A nanobody against a Saccharopolyspora lipoprotein

The starting design is a nanobody that rests on the strands and loops of its target, a Saccharopolyspora lipoprotein, mainly through CDR1 and CDR3. All structures and binding outcomes described here are computed, not measured.

Target sequence: MANFDPCTALSAEQLQAQGVEAPGAPVDQGVGEVGCDFDSEDLVLTLLKADGRDLSYWEGRRNNFDKFENNQVASRRGISGVAAGGMGQGVCRQIVEAGGGSVIAQVTYSSDQIQGNDPCAKALEIAQQIEPKLPK

Starting nanobody: QVQLVESGGGLVQAGGSLRLSCAASRSKFVILDMGWYRQAPGKQRELVADINYDGNIRYADSVKGRFTIARDNAKNTAYLQMNSLKPEDTAVYYCNAIDSARIRQGLWGQGTQVTVSS

Backbone model:
Amino acid sequence: MANFDPCTALSAEQLQAQGVEAPGAPVDQGVGEVGCDFDSEDLVLTLLKADGRDLSYWEGRRNNFDKFENNQVASRRGISGVAAGGMGQGVCRQIVEAGGGSVIAQVTYSSDQIQGNDPCAKALEIAQQIEPKLPK
Amino acid sequence: QVQLVESGGGLVQAGGSLRLSCAASRSKFVILDMGWYRQAPGKQRELVADINYDGNIRYADSVKGRFTIARDNAKNTAYLQMNSLKPEDTAVYYCNAIDSARIRQGLWGQGTQVTVSS
């Protein structure tokens, strides 16, 4: 994962098409997730990498989620998840296995944009766009 | 930029009441959890009460039946009604909030002194 940079994973054109602005701001979650926030009036896209946190790490923490659904991003295993308390509140993360760990695309809509927007579908779409840059 | 605006607190006699409030101003995201922690001199900060967006509540055992937490989601504001106060409730009370964008980073208020005299 050393060669994957969440802040440069998407071009400015790709970010704008997803409804956010370049450049991003680096973020450290303080719990082994580091990456980049891309902001707009309507939503925040947070791209994170978590070295050494493969899908078995996330499976062991199912109780921390209101939604936990296994899926696929291209040929990679993934999880669509909503942290406990977040269901219906405009937030979702798509987790993708990569390089012995995982990469996370999290979408969070502002409160006035929750109706009519599916954060899980958008997180999956964004994860599909970053997948070609992920290490095996 | 979200800011927590705290109010309430002060000096009260044992058996009395106080009401704390905490507003998450300038938030464009849903505030998932709101609550209070307290810290007495020489002690660890401990949970007092919290309430999530759906209205689910936790209380510390030491305050159950005496304290009531509520929230107004339209104002992004939580309220802690503290009744039957005891000298051991004396502490700095810190508002805490978690928004949907930064679930793991939490927001903390500056703290409000509550002093209960016997």

Numbering is sequential along each chain, and residues belong to the nanobody unless marked as the target's. In CDR1, Lys28 forms a salt bridge with target Asp39, and Phe29 lies against target Val44, Thr108, Tyr109 and Ser110. Val30, Leu32 and CDR2's Tyr53 gather around target Gln89. In CDR3, Arg102 and Arg104 pair with target Asp37 and Glu33, respectively.

The Ser100Ala/Ile103Pro variant probably binds about as strongly as the starting design. Ala100 still touches target Val91 but loses a backbone hydrogen bond to target Thr108, while Pro103 settles against target Ala83, which isoleucine only grazed. Loss and gain may cancel, and neither mutation is kept.

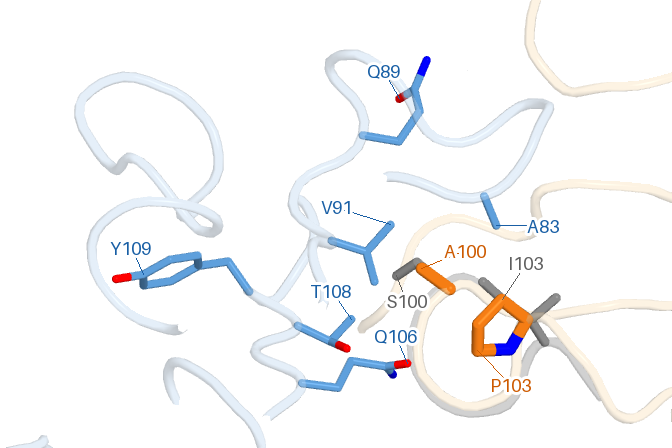
Ser100Ala/Ile103Pro near target Ala83, Val91 and Thr108, with old side chains gray, new ones orange and target residues blue. Throughout, dashed lines are the polar contacts of just the one model drawn; a bond that most other predictions lack is treated as absent in the text.

Ser100Ala/Arg104Phe is predicted to leave affinity essentially as it is. Ala100 again loses the backbone bond. Phe104 gives up arginine's contacts with target Val31 and Glu33 to lie against target Ala83 and Arg93. The starting design stays in place.

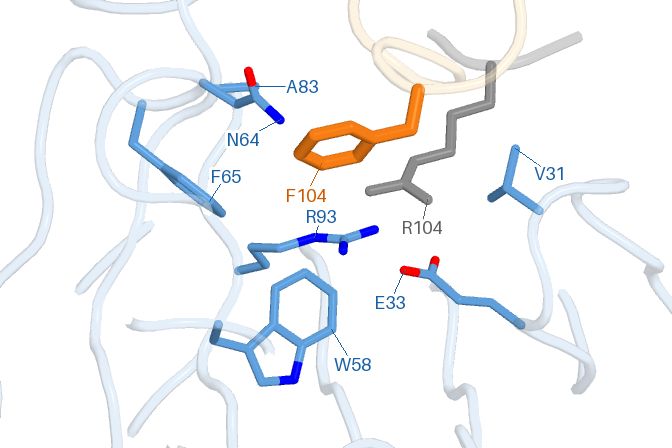
Arg104Phe with target Val31, Glu33, Ala83 and Arg93.

With Ile103Pro/Arg104Phe, modelled engagement with the target intensifies. Pro103 meets target Ala83 and Gln106, and Phe104 nestles among target Asn64, Phe65, Ala83 and Arg93, replacing a positive charge that sat near target Arg53 and Arg93. Neither mutation helped alongside Ser100Ala, so proline may shape the loop to seat the ring more fully. This becomes the best design so far.

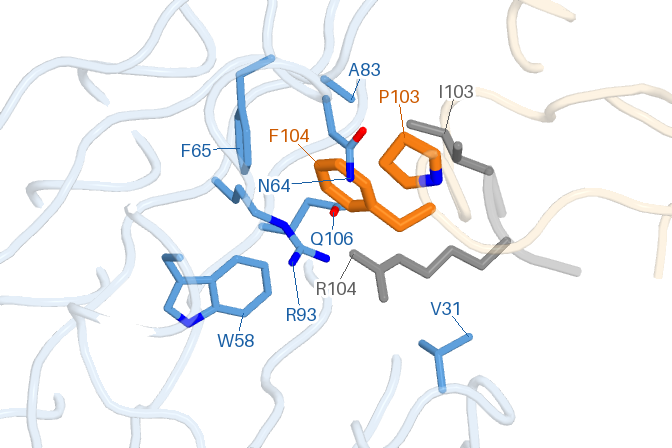
Ile103Pro/Arg104Phe with target Asn64, Phe65, Ala83, Arg93 and Gln106.

The Ala101Val/Pro103Leu variant is expected to bind less strongly than that design. Val101 adds contact with target Val44 and Thr108, and Leu103 trades target Gln106 for Val91. CDR1, however, loses contacts including the Lys28 salt bridge, suggesting that the altered CDR3 shifts the nanobody. The pair is dropped.

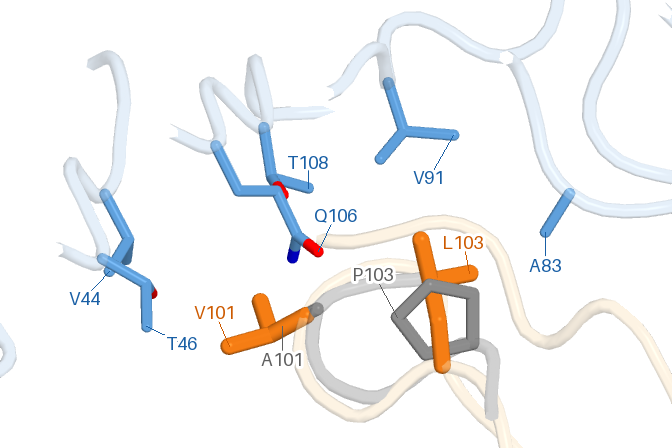
Ala101Val/Pro103Leu with target Val44, Ala83, Val91 and Thr108.

Leu32Phe/Tyr53Gln greatly weakens predicted affinity and is discarded. Phe32 touches target Gly85, Gly86 and Gln89, just as leucine did, but Gln53 loses tyrosine's contact with target Gln89 and only brushes target Gly85. The hydrogen bond from Asp54 to target Gln89 also disappears, so a poorer fit around that glutamine may be responsible.

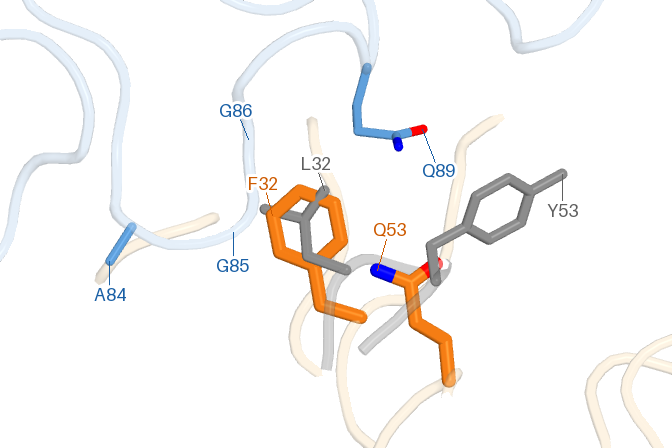
Leu32Phe/Tyr53Gln with target Gly85, Gly86 and Gln89.

The Phe29Tyr/Asp54Tyr variant's engagement is expected to remain steady. Tyr29 preserves phenylalanine's contacts. Tyr54 keeps the hydrogen bond to target Gln89, leans against that residue and bonds to the backbone of target Met87. These additions bring no evident benefit and are not carried forward.

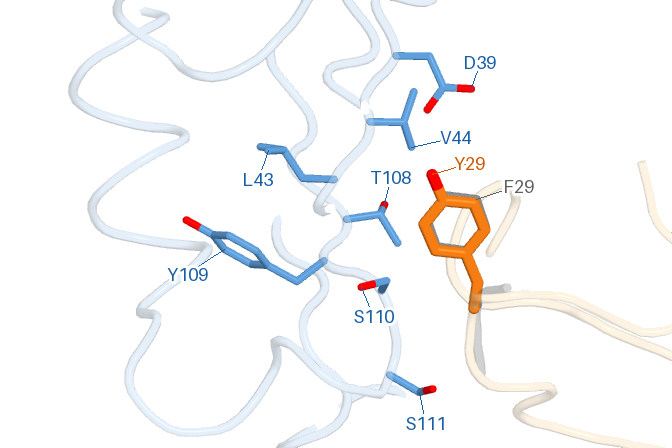
Phe29Tyr with target Val44, Thr108, Tyr109 and Ser110.

The Phe29Tyr/Leu32Thr variant is predicted to bind less strongly and is set aside. Tyr29 gains a hydrogen bond to target Asp39, while Thr32 loses leucine's contact with target Gly86. Since Tyr29 was tolerated in the previous design, the smaller, more polar threonine is the likelier cause.

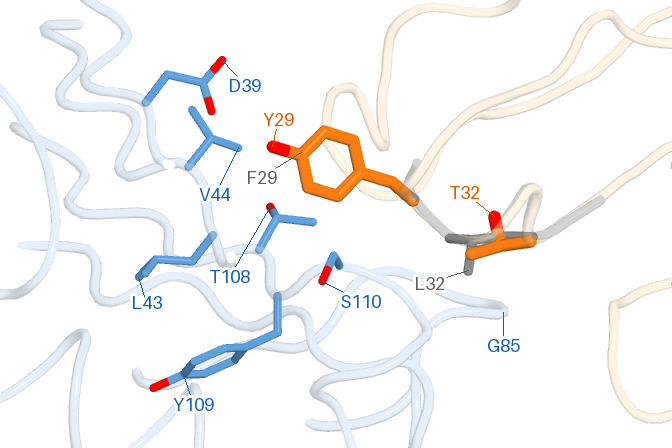
Phe29Tyr/Leu32Thr with target Asp39, Val44, Gly85 and Thr108.

Leu32Asn/Phe104Tyr sharply lowers computed affinity and is not kept. Leu32 lay along target Gly85, Gly86 and Gln89, and Phe104 against the patch around target Phe65. Added polarity may suit either site poorly, but the complex is too uncertain to reveal the new contacts.

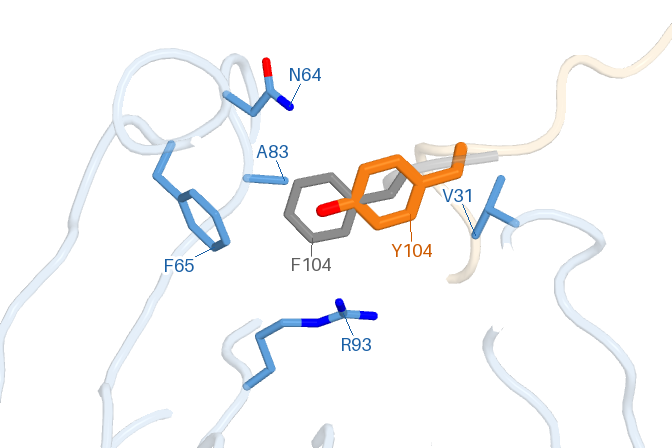
Phe104Tyr with target Asn64, Phe65, Ala83 and Arg93.

With Phe29Asp/Val30Ala, predicted engagement fades markedly, and the pair is rejected. No reliable binding arrangement emerges. Aspartate removes the ring that covered target Val44 and Thr108 and could be repelled by target Asp39, while alanine offers less surface than valine to target Gln89 and Ser111.

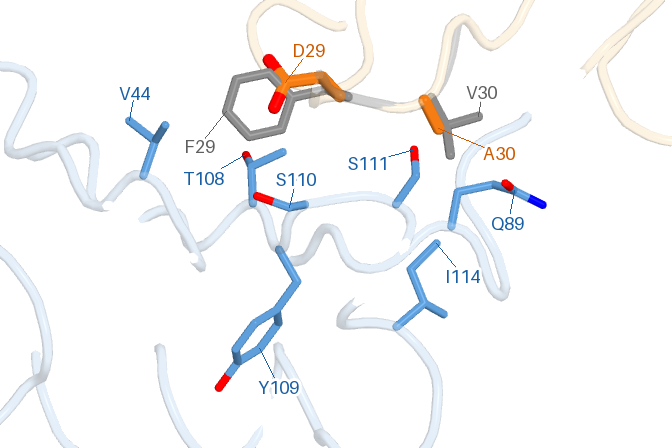
Phe29Asp/Val30Ala with target Val44, Gln89, Thr108 and Ser111.

The Phe104Thr/Gln105Glu variant is expected to bind far less strongly and is dropped. Threonine probably cannot fill the space of the Phe104 ring, and glutamate introduces a charge where Gln105 hydrogen-bonded to the backbone of target Gln29. Both explanations rest on the old contacts, since this variant cannot be placed reliably.

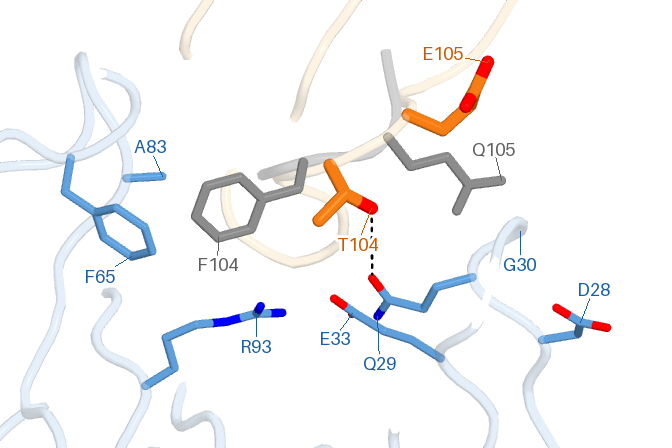
Phe104Thr/Gln105Glu with target Gln29, Phe65, Ala83 and Arg93.

Phe29Ser/Pro103Tyr severely weakens predicted affinity and is discarded. Serine strips the aromatic surface from position 29, and tyrosine puts a bulky ring where compact proline met target Ala83 and Gln106. Without a dependable structure, the two effects remain conjecture.

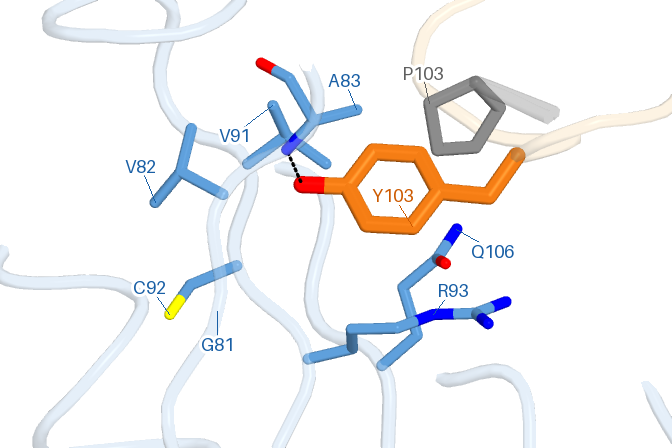
Pro103Tyr with target Ala83, Val91, Arg93 and Gln106.

The Lys28Arg/Ala101Leu variant's engagement is predicted to intensify. Arg28 retains the salt bridge to target Asp39 and adds hydrogen bonds to target Ser110 and the backbone of target Glu41, as suits its broad guanidinium group. Leu101 keeps alanine's backbone bond to target Gln106 while extending a nonpolar side chain onto target Val44 and Thr108. Either mutation may supply the gain, and both enter the best design so far.

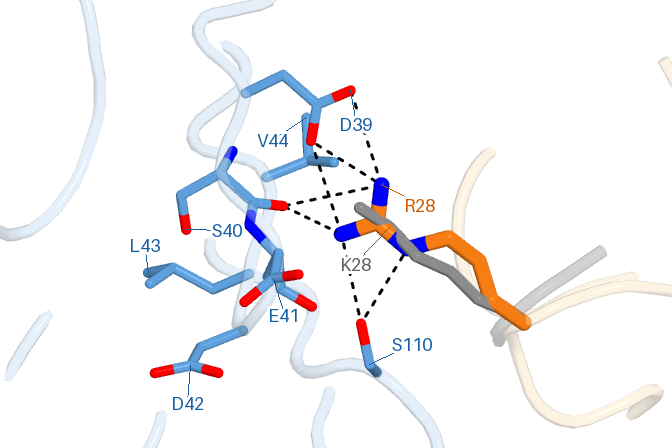
Lys28Arg with target Asp39, Ser40, Glu41 and Ser110.

The Tyr53Met/Leu101Phe variant is modelled as binding less strongly and is not retained. Met53 still touches target Gln89, and Phe101 adds target Asp37 to leucine's contacts, but Pro103 parts from target Gln106. The larger ring may crowd CDR3, or methionine may substitute poorly for tyrosine's flat face.

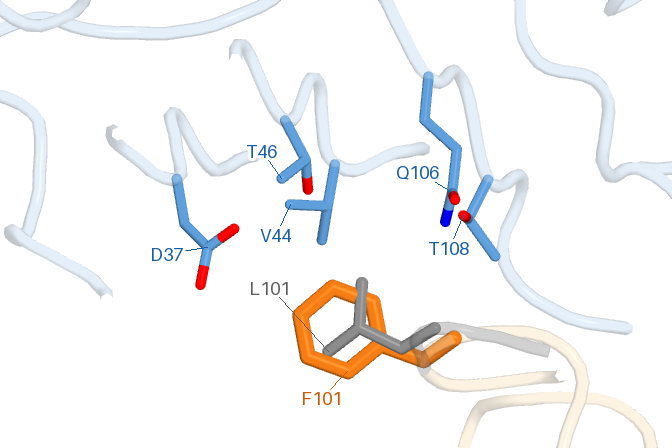
Leu101Phe with target Asp37, Val44, Gln106 and Thr108.

Val30His/Arg102Phe greatly reduces expected affinity and is rejected. Phenylalanine cannot reproduce the Arg102 salt bridge to target Asp37, and histidine may be too large for valine's place beside target Gln89 and Ser111. The modelled arrangement is too uncertain to confirm either idea.

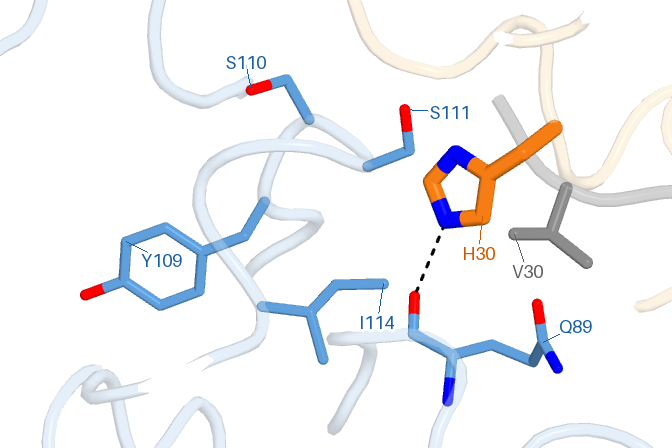
Val30His with target Gln89, Ser110 and Ser111.

With Leu32Trp/Arg102Asn, computed engagement fades steeply, and the pair is dropped. Trp32 reaches beyond leucine's contacts to target Ala83 and Val91, but Tyr53 leaves target Gln89. Asn102 finds no lasting partner, whereas arginine met target Gln29 and Asp37. The missing salt bridge and crowding by tryptophan are both plausible causes.

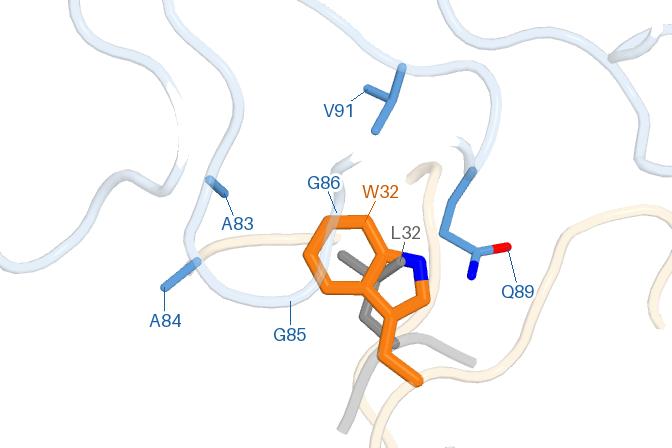
Leu32Trp with target Ala83, Gly85, Gln89 and Val91.

The Asp33Ile/Ser100Ala variant is predicted to bind more strongly, and both mutations are kept. Ile33 rests on target Ala84 and Gly85, which aspartate scarcely reached, and Ala100 preserves serine's contact with target Val91. Both make an uncharged region of the interface less polar. Earlier designs with Ser100Ala showed no gain, which points toward Ile33, although no design isolates it.

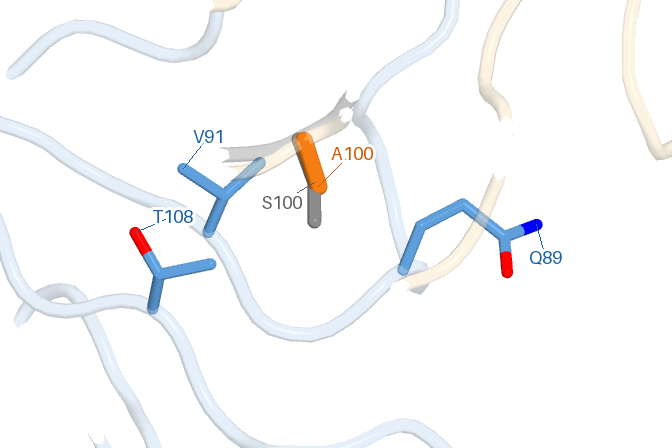
Ser100Ala with target Gln89, Val91 and Thr108.

The best design overall is Lys28Arg/Asp33Ile/Ser100Ala/Ala101Leu/Ile103Pro/Arg104Phe. It is predicted to bind far better than the starting nanobody, and its interface is modelled with confidence.

Final nanobody: QVQLVESGGGLVQAGGSLRLSCAASRSRFVILIMGWYRQAPGKQRELVADINYDGNIRYADSVKGRFTIARDNAKNTAYLQMNSLKPEDTAVYYCNAIDALRPFQGLWGQGTQVTVSS

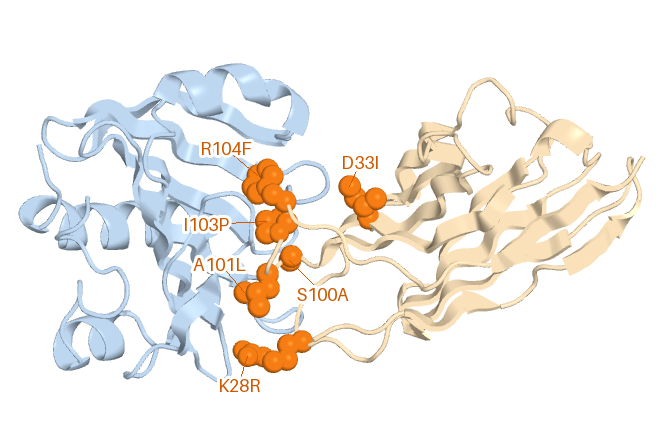
The whole final complex, with the target pale blue, the nanobody pale orange and side chains that differ from the start as orange spheres.

The predictions favor a nonpolar interface flanked by positive residues that pair with the target's aspartates: Arg28 with target Asp39 and Arg102 with target Asp37. In CDR1, they favor an aromatic ring at 29, either phenylalanine or tyrosine, over target Val44 and Thr108. Aliphatic side chains at 30, 32 and 33, together with Tyr53, suit the target loop from Ala84 to Gln89. In CDR3, the preference is for a small residue at 100, leucine at 101, and proline at 103 combined with phenylalanine at 104 beside target Phe65, Ala83 and Arg93.

They disfavor small polar residues at 29 or 104, polar or bulky aromatic residues at 32, and replacement of Tyr53, Arg102 or Pro103, though each warning comes from paired mutations. Extra contacts alone are a poor guide, since larger side chains often touch more of the target while contacts elsewhere are lost.